# Nanobody substitutions against a Geminocystis DUF3143 protein

A loop lysine, followed directly by a leucine and a glutamate, is the landmark of this site on a DUF3143 domain-containing protein from an unclassified Geminocystis. Every structure and binding outcome here is a computed prediction, with no assay behind it.

Target: MPKLNPNSPLYNFPLPEIENWLKQMGCEQNPQQLNCWYIKKLEWEAEITLEIEDLNVNYLNAGADGSDIKRVFRYSLSRRDIEDAVFSGP

Starting nanobody: QVQLVESGGGLVQAGDSLRLSCAASGRTFSLNEMGWFRQAPGKERERVASIDLILEKPDYADSVKGRFTISRDNAKRTLYLQMNTLKPEDTAVYYCAAVTFGRTLYWGQGTQVTVSS

Structure prediction before any mutation:
Amino acid sequence: MPKLNPNSPLYNFPLPEIENWLKQMGCEQNPQQLNCWYIKKLEWEAEITLEIEDLNVNYLNAGADGSDIKRVFRYSLSRRDIEDAVFSGP
Amino acid sequence: QVQLVESGGGLVQAGDSLRLSCAASGRTFSLNEMGWFRQAPGKERERVASIDLILEKPDYADSVKGRFTISRDNAKRTLYLQMNTLKPEDTAVYYCAAVTFGRTLYWGQGTQVTVSS
Repeated sequence: MPKLNPNSPLYNFPLPEIENWLKQMGCEQNPQQLNCWYIKKLEWEAEITLEIEDLNVNYLNAGADGSDIKRVFRYSLSRRDIEDAVFSGP
Repeated sequence: QVQLVESGGGLVQAGDSLRLSCAASGRTFSLNEMGWFRQAPGKERERVASIDLILEKPDYADSVKGRFTISRDNAKRTLYLQMNTLKPEDTAVYYCAAVTFGRTLYWGQGTQVTVSS
């Protein structure tokens, strides 16, 4: 069943497809903040926020001093590039 | 609801190889990542190697890159750690770990690896 090419910019994906992609990657939607998503992995966890112009990632307590590490990805990046960058961890 | 059982540890000499196995049972279809951790006496537990089960992408601690290889056999539901060129500093209890899509973290009971010089 063909879908949008993963090498297409993320802004070309309808929101339901972005949400399904996040679910398939293991993320859970925050029921009180619908643009906010969460994922837990063996060594890291992150909050992913779908803002108007970009996807924000906050890697919780990932810094050497226990601070958060924040990354911002513009929607002009492809889904594949964002996937590789975000889900590889901080 | 997921059980992890490690095996393959033992006493070996520096330069030897060992292969660890982690048999996973139960509701393993929900796993999103698996890995190997180790803990030496008096030290904190550290990640050795892990593999993202969706992307099928392994990752290694710097101290073991080029010497250790993580792999899995989906048909047998088994995770492996091939440890080559073992050093005394690799001596530790090695633990298999897994995390589910539902955020549940599972640990095995551990297997001892002892490397003498």

Numbering runs sequentially along each chain and follows no antibody scheme. Each variant is made from, and compared with, the incumbent, meaning the best design so far. Substitutions are always in the nanobody.

## Phenylalanine in place of Glu33, isoleucine in place of Val99

Glu33 in CDR1 and Val99 in CDR3 both rest against the target's Lys41 and Leu42, and Glu33 also hydrogen bonds to the Leu42 backbone. The pair of substitutions is computed to be unfavorable. No reliable pose emerges, so neither can be singled out.

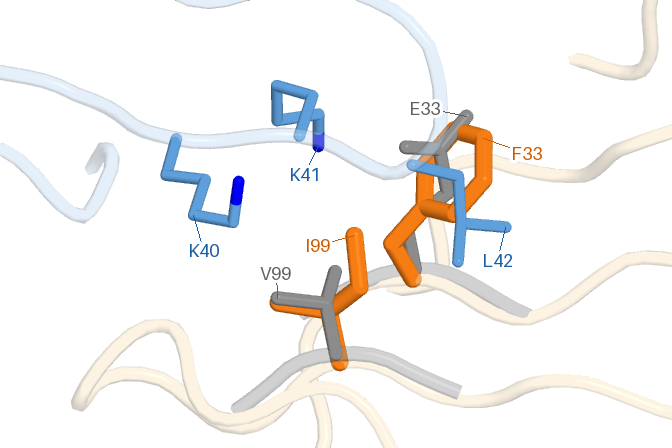
Phenylalanine at 33 and isoleucine at 99, laid onto the earlier pose near Lys41 and Leu42, with old side chains gray, new ones orange and target residues blue. The close-ups each come from a single predicted structure, whose polar contacts are dashed; the discussion ignores those that don't recur across predictions.

## Glutamate in place of Leu55

Leu55 in CDR2 lies against the target's Met25 and Glu83. This variant is predicted to bind more weakly. Its placement is uncertain, but an added negative charge near the target's Glu83 and Asp84 would plausibly be repelled.

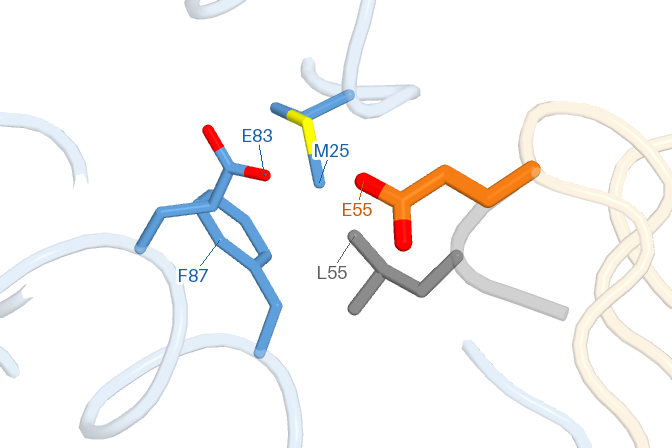
Glutamate in place of Leu55, with the target's Met25, Glu83 and Phe87.

## Valine in place of Glu33

This time Glu33, with its packing and backbone hydrogen bond, changes alone. Valine is predicted to impair binding. The model finds no convincing pose, though a valine side chain cannot hydrogen bond, which may matter.

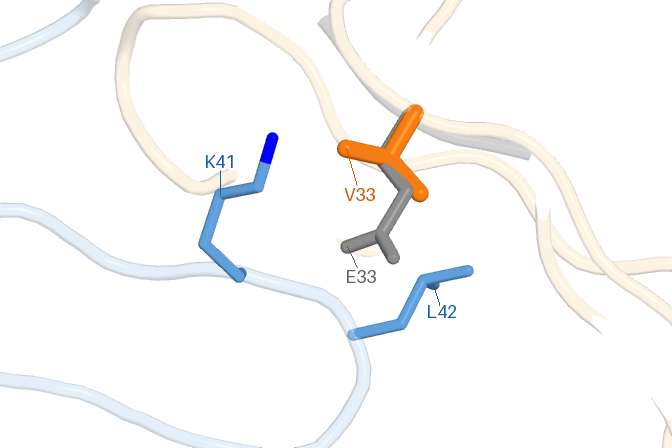
Valine in place of Glu33, laid onto the earlier pose beside the target's Lys41 and Leu42.

## Tyrosine in place of Val99, isoleucine in place of Phe101

Val99 touches the target's Lys41 and Leu42, while Phe101, also in CDR3, covers its Gly26. Together the substitutions are computed to be unfavorable. Without a dependable structure, the cause stays open.

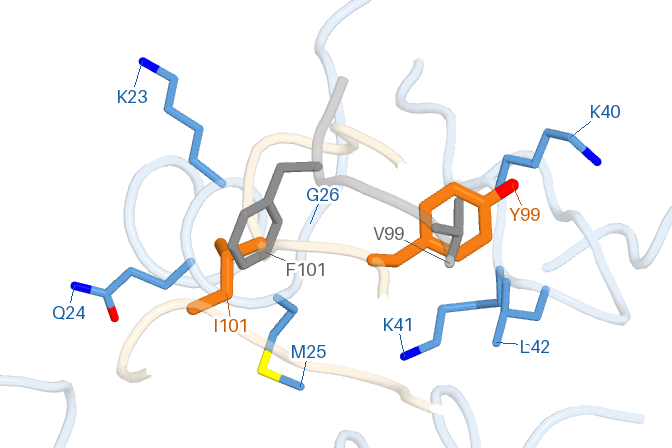
Tyrosine at 99 and isoleucine at 101, with the target's Gly26, Lys41 and Leu42.

## Isoleucine in place of Val99

Alone, this adds just one carbon to the side chain facing the target's Lys41 and Leu42. Weaker binding is predicted. The pose is again unresolved, but the result suggests little spare room here.

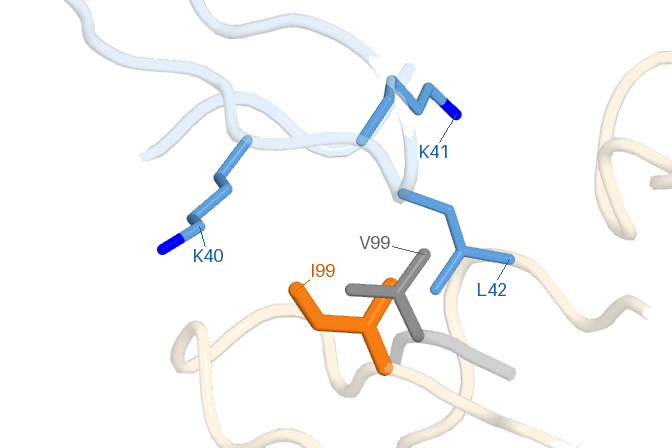
Isoleucine in place of Val99, near the target's Lys40, Lys41 and Leu42.

## Asparagine in place of Ile54

Ile54 in CDR2 leans on the target's Met25. Predicted binding is essentially unchanged, and the incumbent stays. Asparagine only grazes the target's Gln24 and Gly26, so the lost hydrophobic contact probably contributes little.

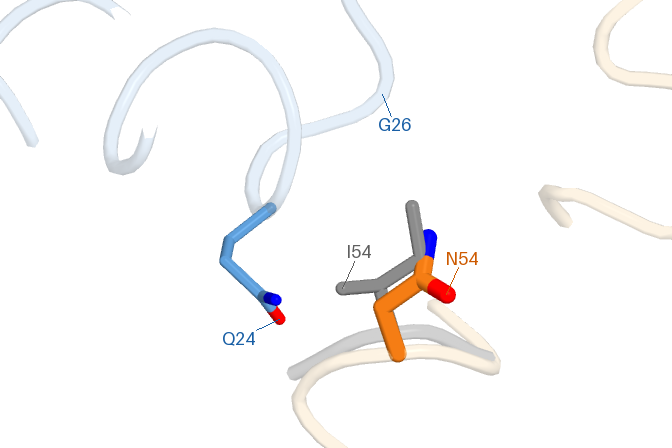
Asparagine in place of Ile54 near the target's Gln24 and Gly26, with the old binder laid onto the new pose.

## Histidine in place of Asn32

Asn32 in CDR1 hydrogen bonds to the target's Lys41. Histidine is computed to be unfavorable. No trustworthy pose results; perhaps the ring cannot reproduce the small amide's bonding geometry.

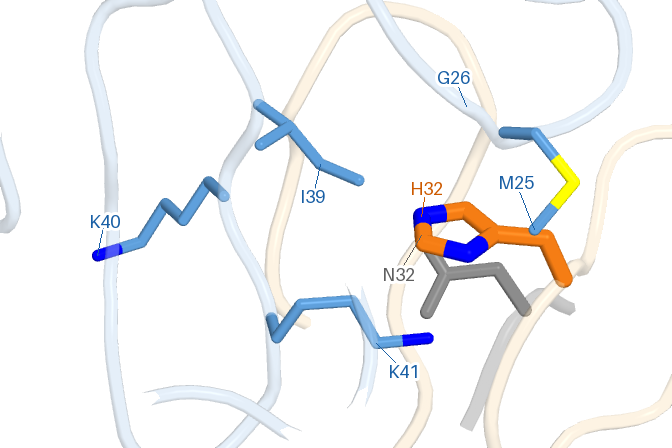
Histidine in place of Asn32, with the target's Gly26, Lys40 and Lys41.

## Leucine in place of Asn32, glycine in place of Leu55

These replace the residue bonded to the target's Lys41 and the one resting on its Met25 and Glu83. The combination is predicted to impair binding. The complex cannot be modelled with confidence, and either substitution could be responsible.

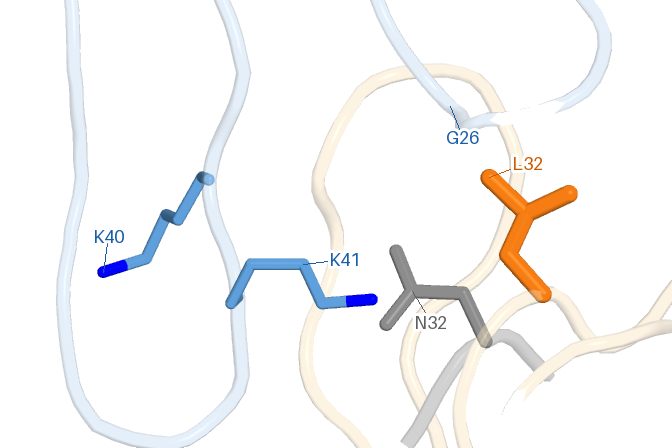
Leucine in place of Asn32, with the target's Gly26, Lys40 and Lys41.

## Histidine in place of Arg103

Arg103 in CDR3 forms a salt bridge with the target's Glu28 and lies across its Tyr38 and Lys40. The variant is predicted to bind far more tightly and becomes the incumbent. Histidine gives up the salt bridge but hydrogen bonds to the target's Gly26 backbone and packs along Tyr38, Ile39 and Lys40. A compact, mostly neutral ring probably fits this strand better than a long cation beside a lysine.

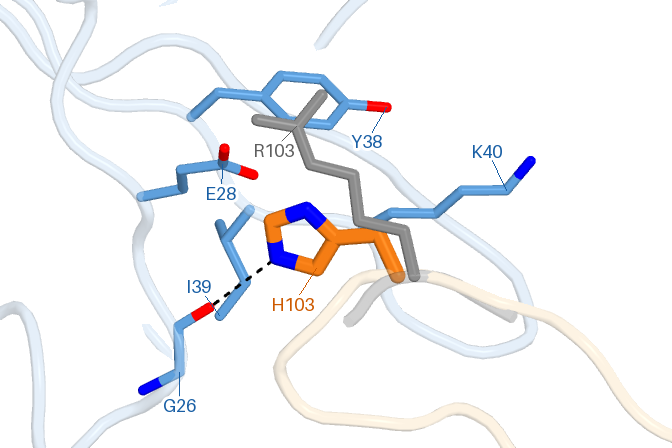
Histidine in place of Arg103, with the target's Gly26, Glu28, Tyr38, Ile39 and Lys40.

## Serine in place of Glu33

In the His103 incumbent, Glu33 still both packs and hydrogen bonds at the target's Lys41 and Leu42. Serine is computed to be unfavorable. It keeps the backbone bond but loses the packing, probably because it is too short. The nanobody's Asn32 also trades its Lys41 bond for one to the Lys40 backbone, and its Ser50 gains contact with the target's Glu43 as Phe37 loses it.

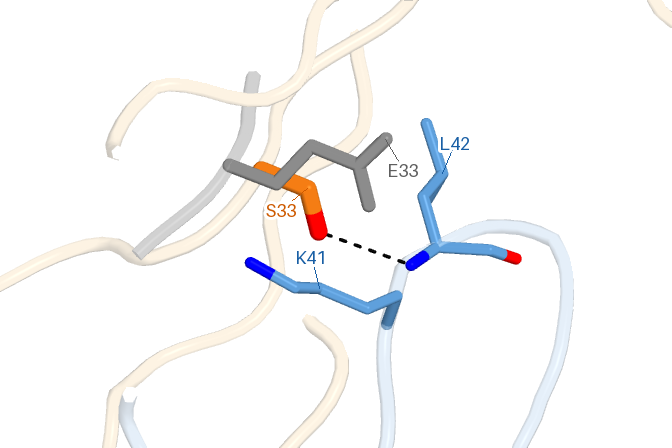
Serine in place of Glu33, beside the target's Lys41 and Leu42.

## Glutamine in place of His103

His103 bonds to the target's Gly26 backbone and lines Tyr38 through Lys40. Glutamine is predicted to impair binding severely. Yet it keeps those contacts and adds a hydrogen bond to the Lys40 backbone, so the contacts do not explain the result. The ring's shape or rigidity may matter.

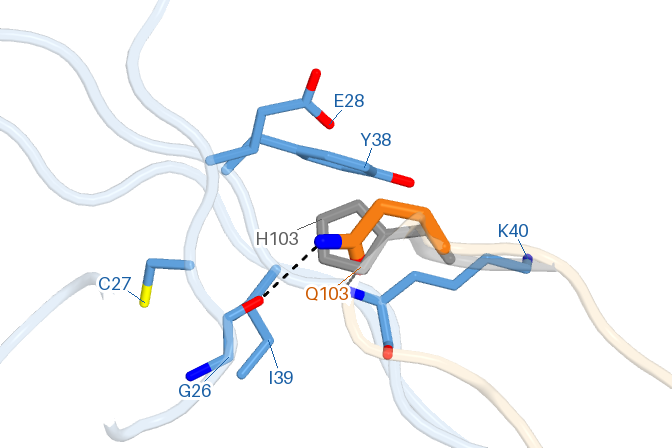
Glutamine in place of His103, with the target's Gly26, Tyr38, Ile39 and Lys40.

## Asparagine in place of Glu33

Here a shorter, neutral amide replaces the carboxylate at the target's Lys41 and Leu42. Much weaker binding is predicted. Asparagine keeps the packing but loses the backbone bond, the reverse of serine, suggesting that this position needs both. Elsewhere in the nanobody, Asn32 loses its Lys41 bond, Lys57 loses a salt bridge to the target's Asp84, and Asp59 comes close to the like-charged target Glu43.

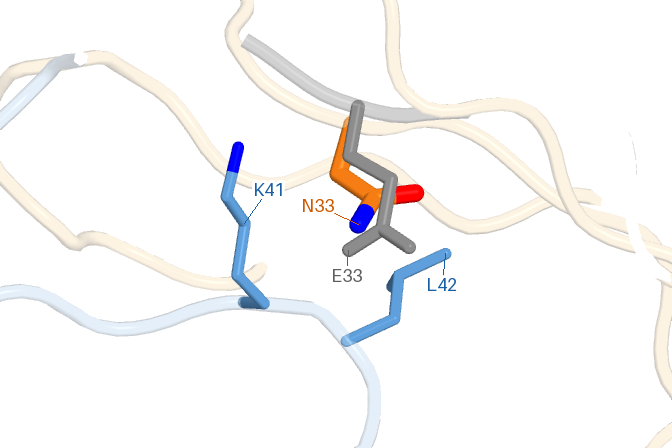
Asparagine in place of Glu33, beside the target's Lys41 and Leu42.

## Valine in place of Ile54, arginine in place of Leu55

Both old residues touch the target's Met25, and in this incumbent Leu55 also meets its Glu83 and Phe87. The pair is predicted to improve binding, and both join His103 in the new incumbent.

Val54 still contacts Met25. Arg55 packs against Met25 and Phe87, hydrogen bonds to Ser88 and the Phe87 backbone, and takes over the Asp84 salt bridge from the nanobody's Lys57. A long cation plausibly suits this acidic, partly hydrophobic patch, consistent with the glutamate result, although neither substitution is tested alone.

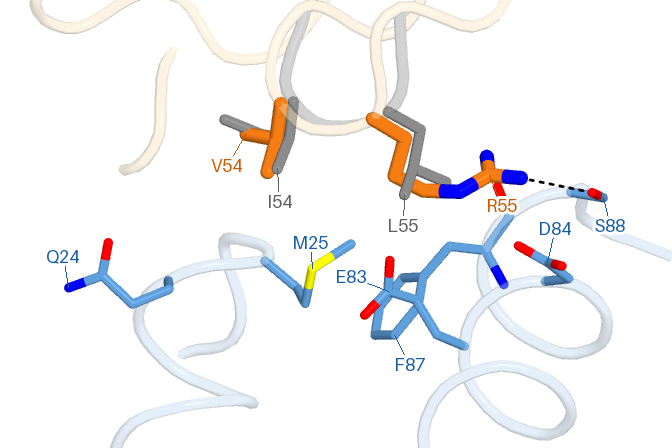
Valine at 54 and arginine at 55, with the target's Met25, Asp84, Phe87 and Ser88.

## Serine in place of Gly35, isoleucine in place of Leu105

Gly35 in CDR1 just brushes the target's Leu42, and Leu105 in CDR3 rests on its Lys40. The pair is computed to be about neutral and is not carried forward. Ser35 remains a marginal contact, while Ile105 shifts to Leu42, perhaps an even trade.

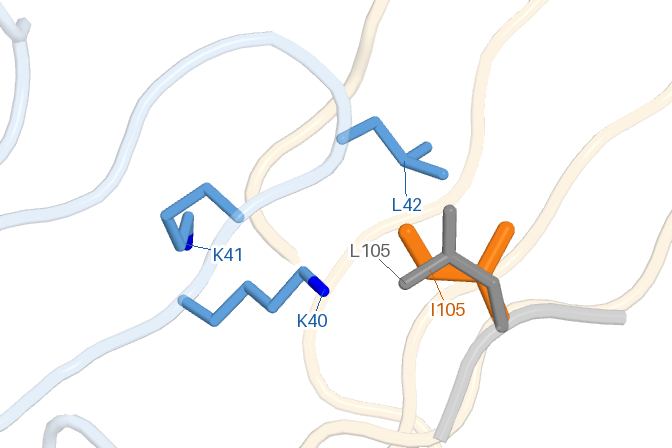
Isoleucine in place of Leu105, with the target's Lys40, Lys41 and Leu42.

## Glycine in place of Glu33, tyrosine in place of Ala98

Glu33 holds the target's Lys41 and Leu42, whereas Ala98 in CDR3 hardly reaches Leu42. This variant is computed to be strongly unfavorable. No credible pose is found. Losing the glutamate fits the earlier pattern, but the bulky tyrosine could also contribute.

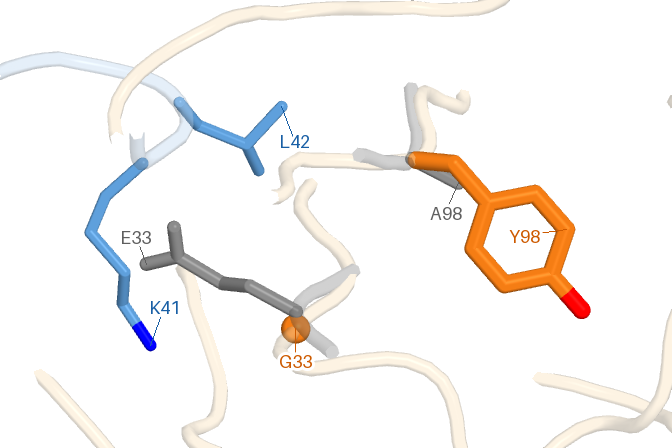
Glycine at 33 and tyrosine at 98, laid onto the earlier pose beside the target's Lys41 and Leu42.

## Glycine in place of Asn32, tyrosine in place of Phe101

Asn32 now hydrogen bonds to the target's Met25 backbone as well as Lys41, and Phe101 covers its Gly26. The variant is predicted to bind much more weakly. Tyr101 keeps that contact and adds packing and a backbone bond at Gln24, but Gly32 scarcely reaches Lys41, and the nanobody's Leu105 leaves Lys40. The lost asparagine bonds are a plausible cause, though not an isolated one.

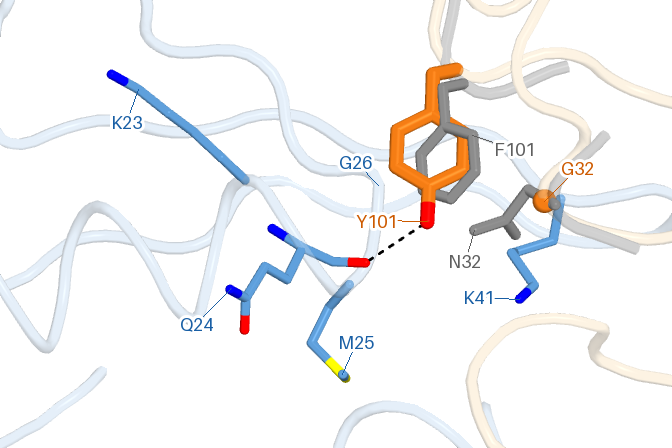
Glycine at 32 and tyrosine at 101, with the target's Gln24, Met25, Gly26 and Lys41.

## Arginine in place of Val99, phenylalanine in place of His103

Val99 sits on the target's Lys41 and Leu42, and His103 links its Gly26 backbone to the Tyr38 strand. Together these substitutions are predicted to impair binding. Arg99 brings positive charge close to the target's Lys40, while Phe103 keeps the strand packing without the Gly26 bond. The nanobody's Asn32 loses both hydrogen bonds, and its Arg47 loses a salt bridge to the target's Glu43. Repulsion and lost polar contacts may both contribute.

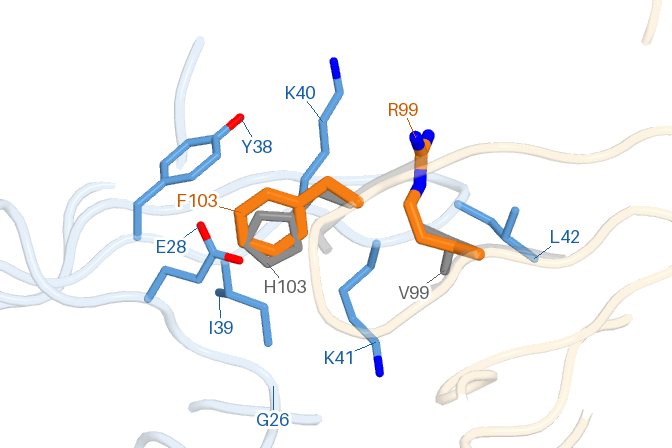
Arginine at 99 and phenylalanine at 103, with the target's Gly26, Tyr38, Lys40 and Leu42.

## What this target wants from a binder

The best design carries Val54, Arg55 and His103. It is predicted to bind far more tightly than the starting nanobody, with a confidently modelled interface.

Final nanobody: QVQLVESGGGLVQAGDSLRLSCAASGRTFSLNEMGWFRQAPGKERERVASIDLVREKPDYADSVKGRFTISRDNAKRTLYLQMNTLKPEDTAVYYCAAVTFGHTLYWGQGTQVTVSS

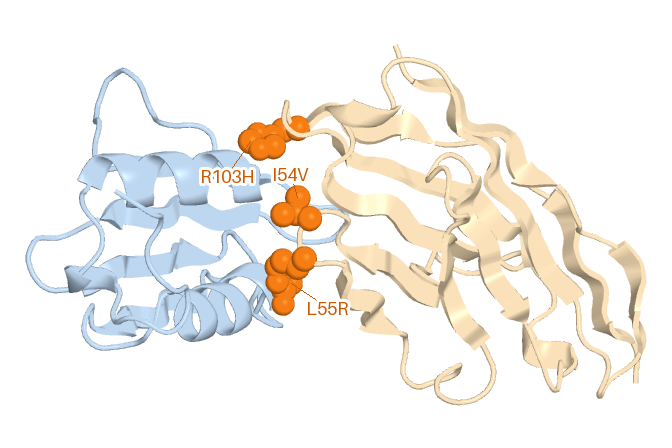
The whole final complex, with the target pale blue, the nanobody pale orange and the side chains that differ from the start as orange spheres.

Around the target's Lys41 and Leu42, the predictions favor keeping the nanobody's original residues: Asn32 for hydrogen bonds, Glu33 for packing combined with a backbone bond, and a compact Val99. Asp52 pairs with Lys41, and the framework's Phe37 and Arg47 meet Glu43, though none of these three is varied.

Along the target's Gly26 and Tyr38 to Lys40, the predictions favor histidine at 103, a ring that both packs and hydrogen bonds. Toward Met25, Asp84 and Phe87, they favor arginine at 55, as tested alongside Val54. Position 54 appears tolerant, as do 35 and 105 in the one pairing tried.

The predictions argue against replacing Asn32 or Glu33, enlarging Val99, or putting an acid at 55, and they hint that positive charge beside the target's Lys40 is best avoided. An extra hydrogen bond alone does not ensure tighter predicted binding, as glutamine at 103 shows.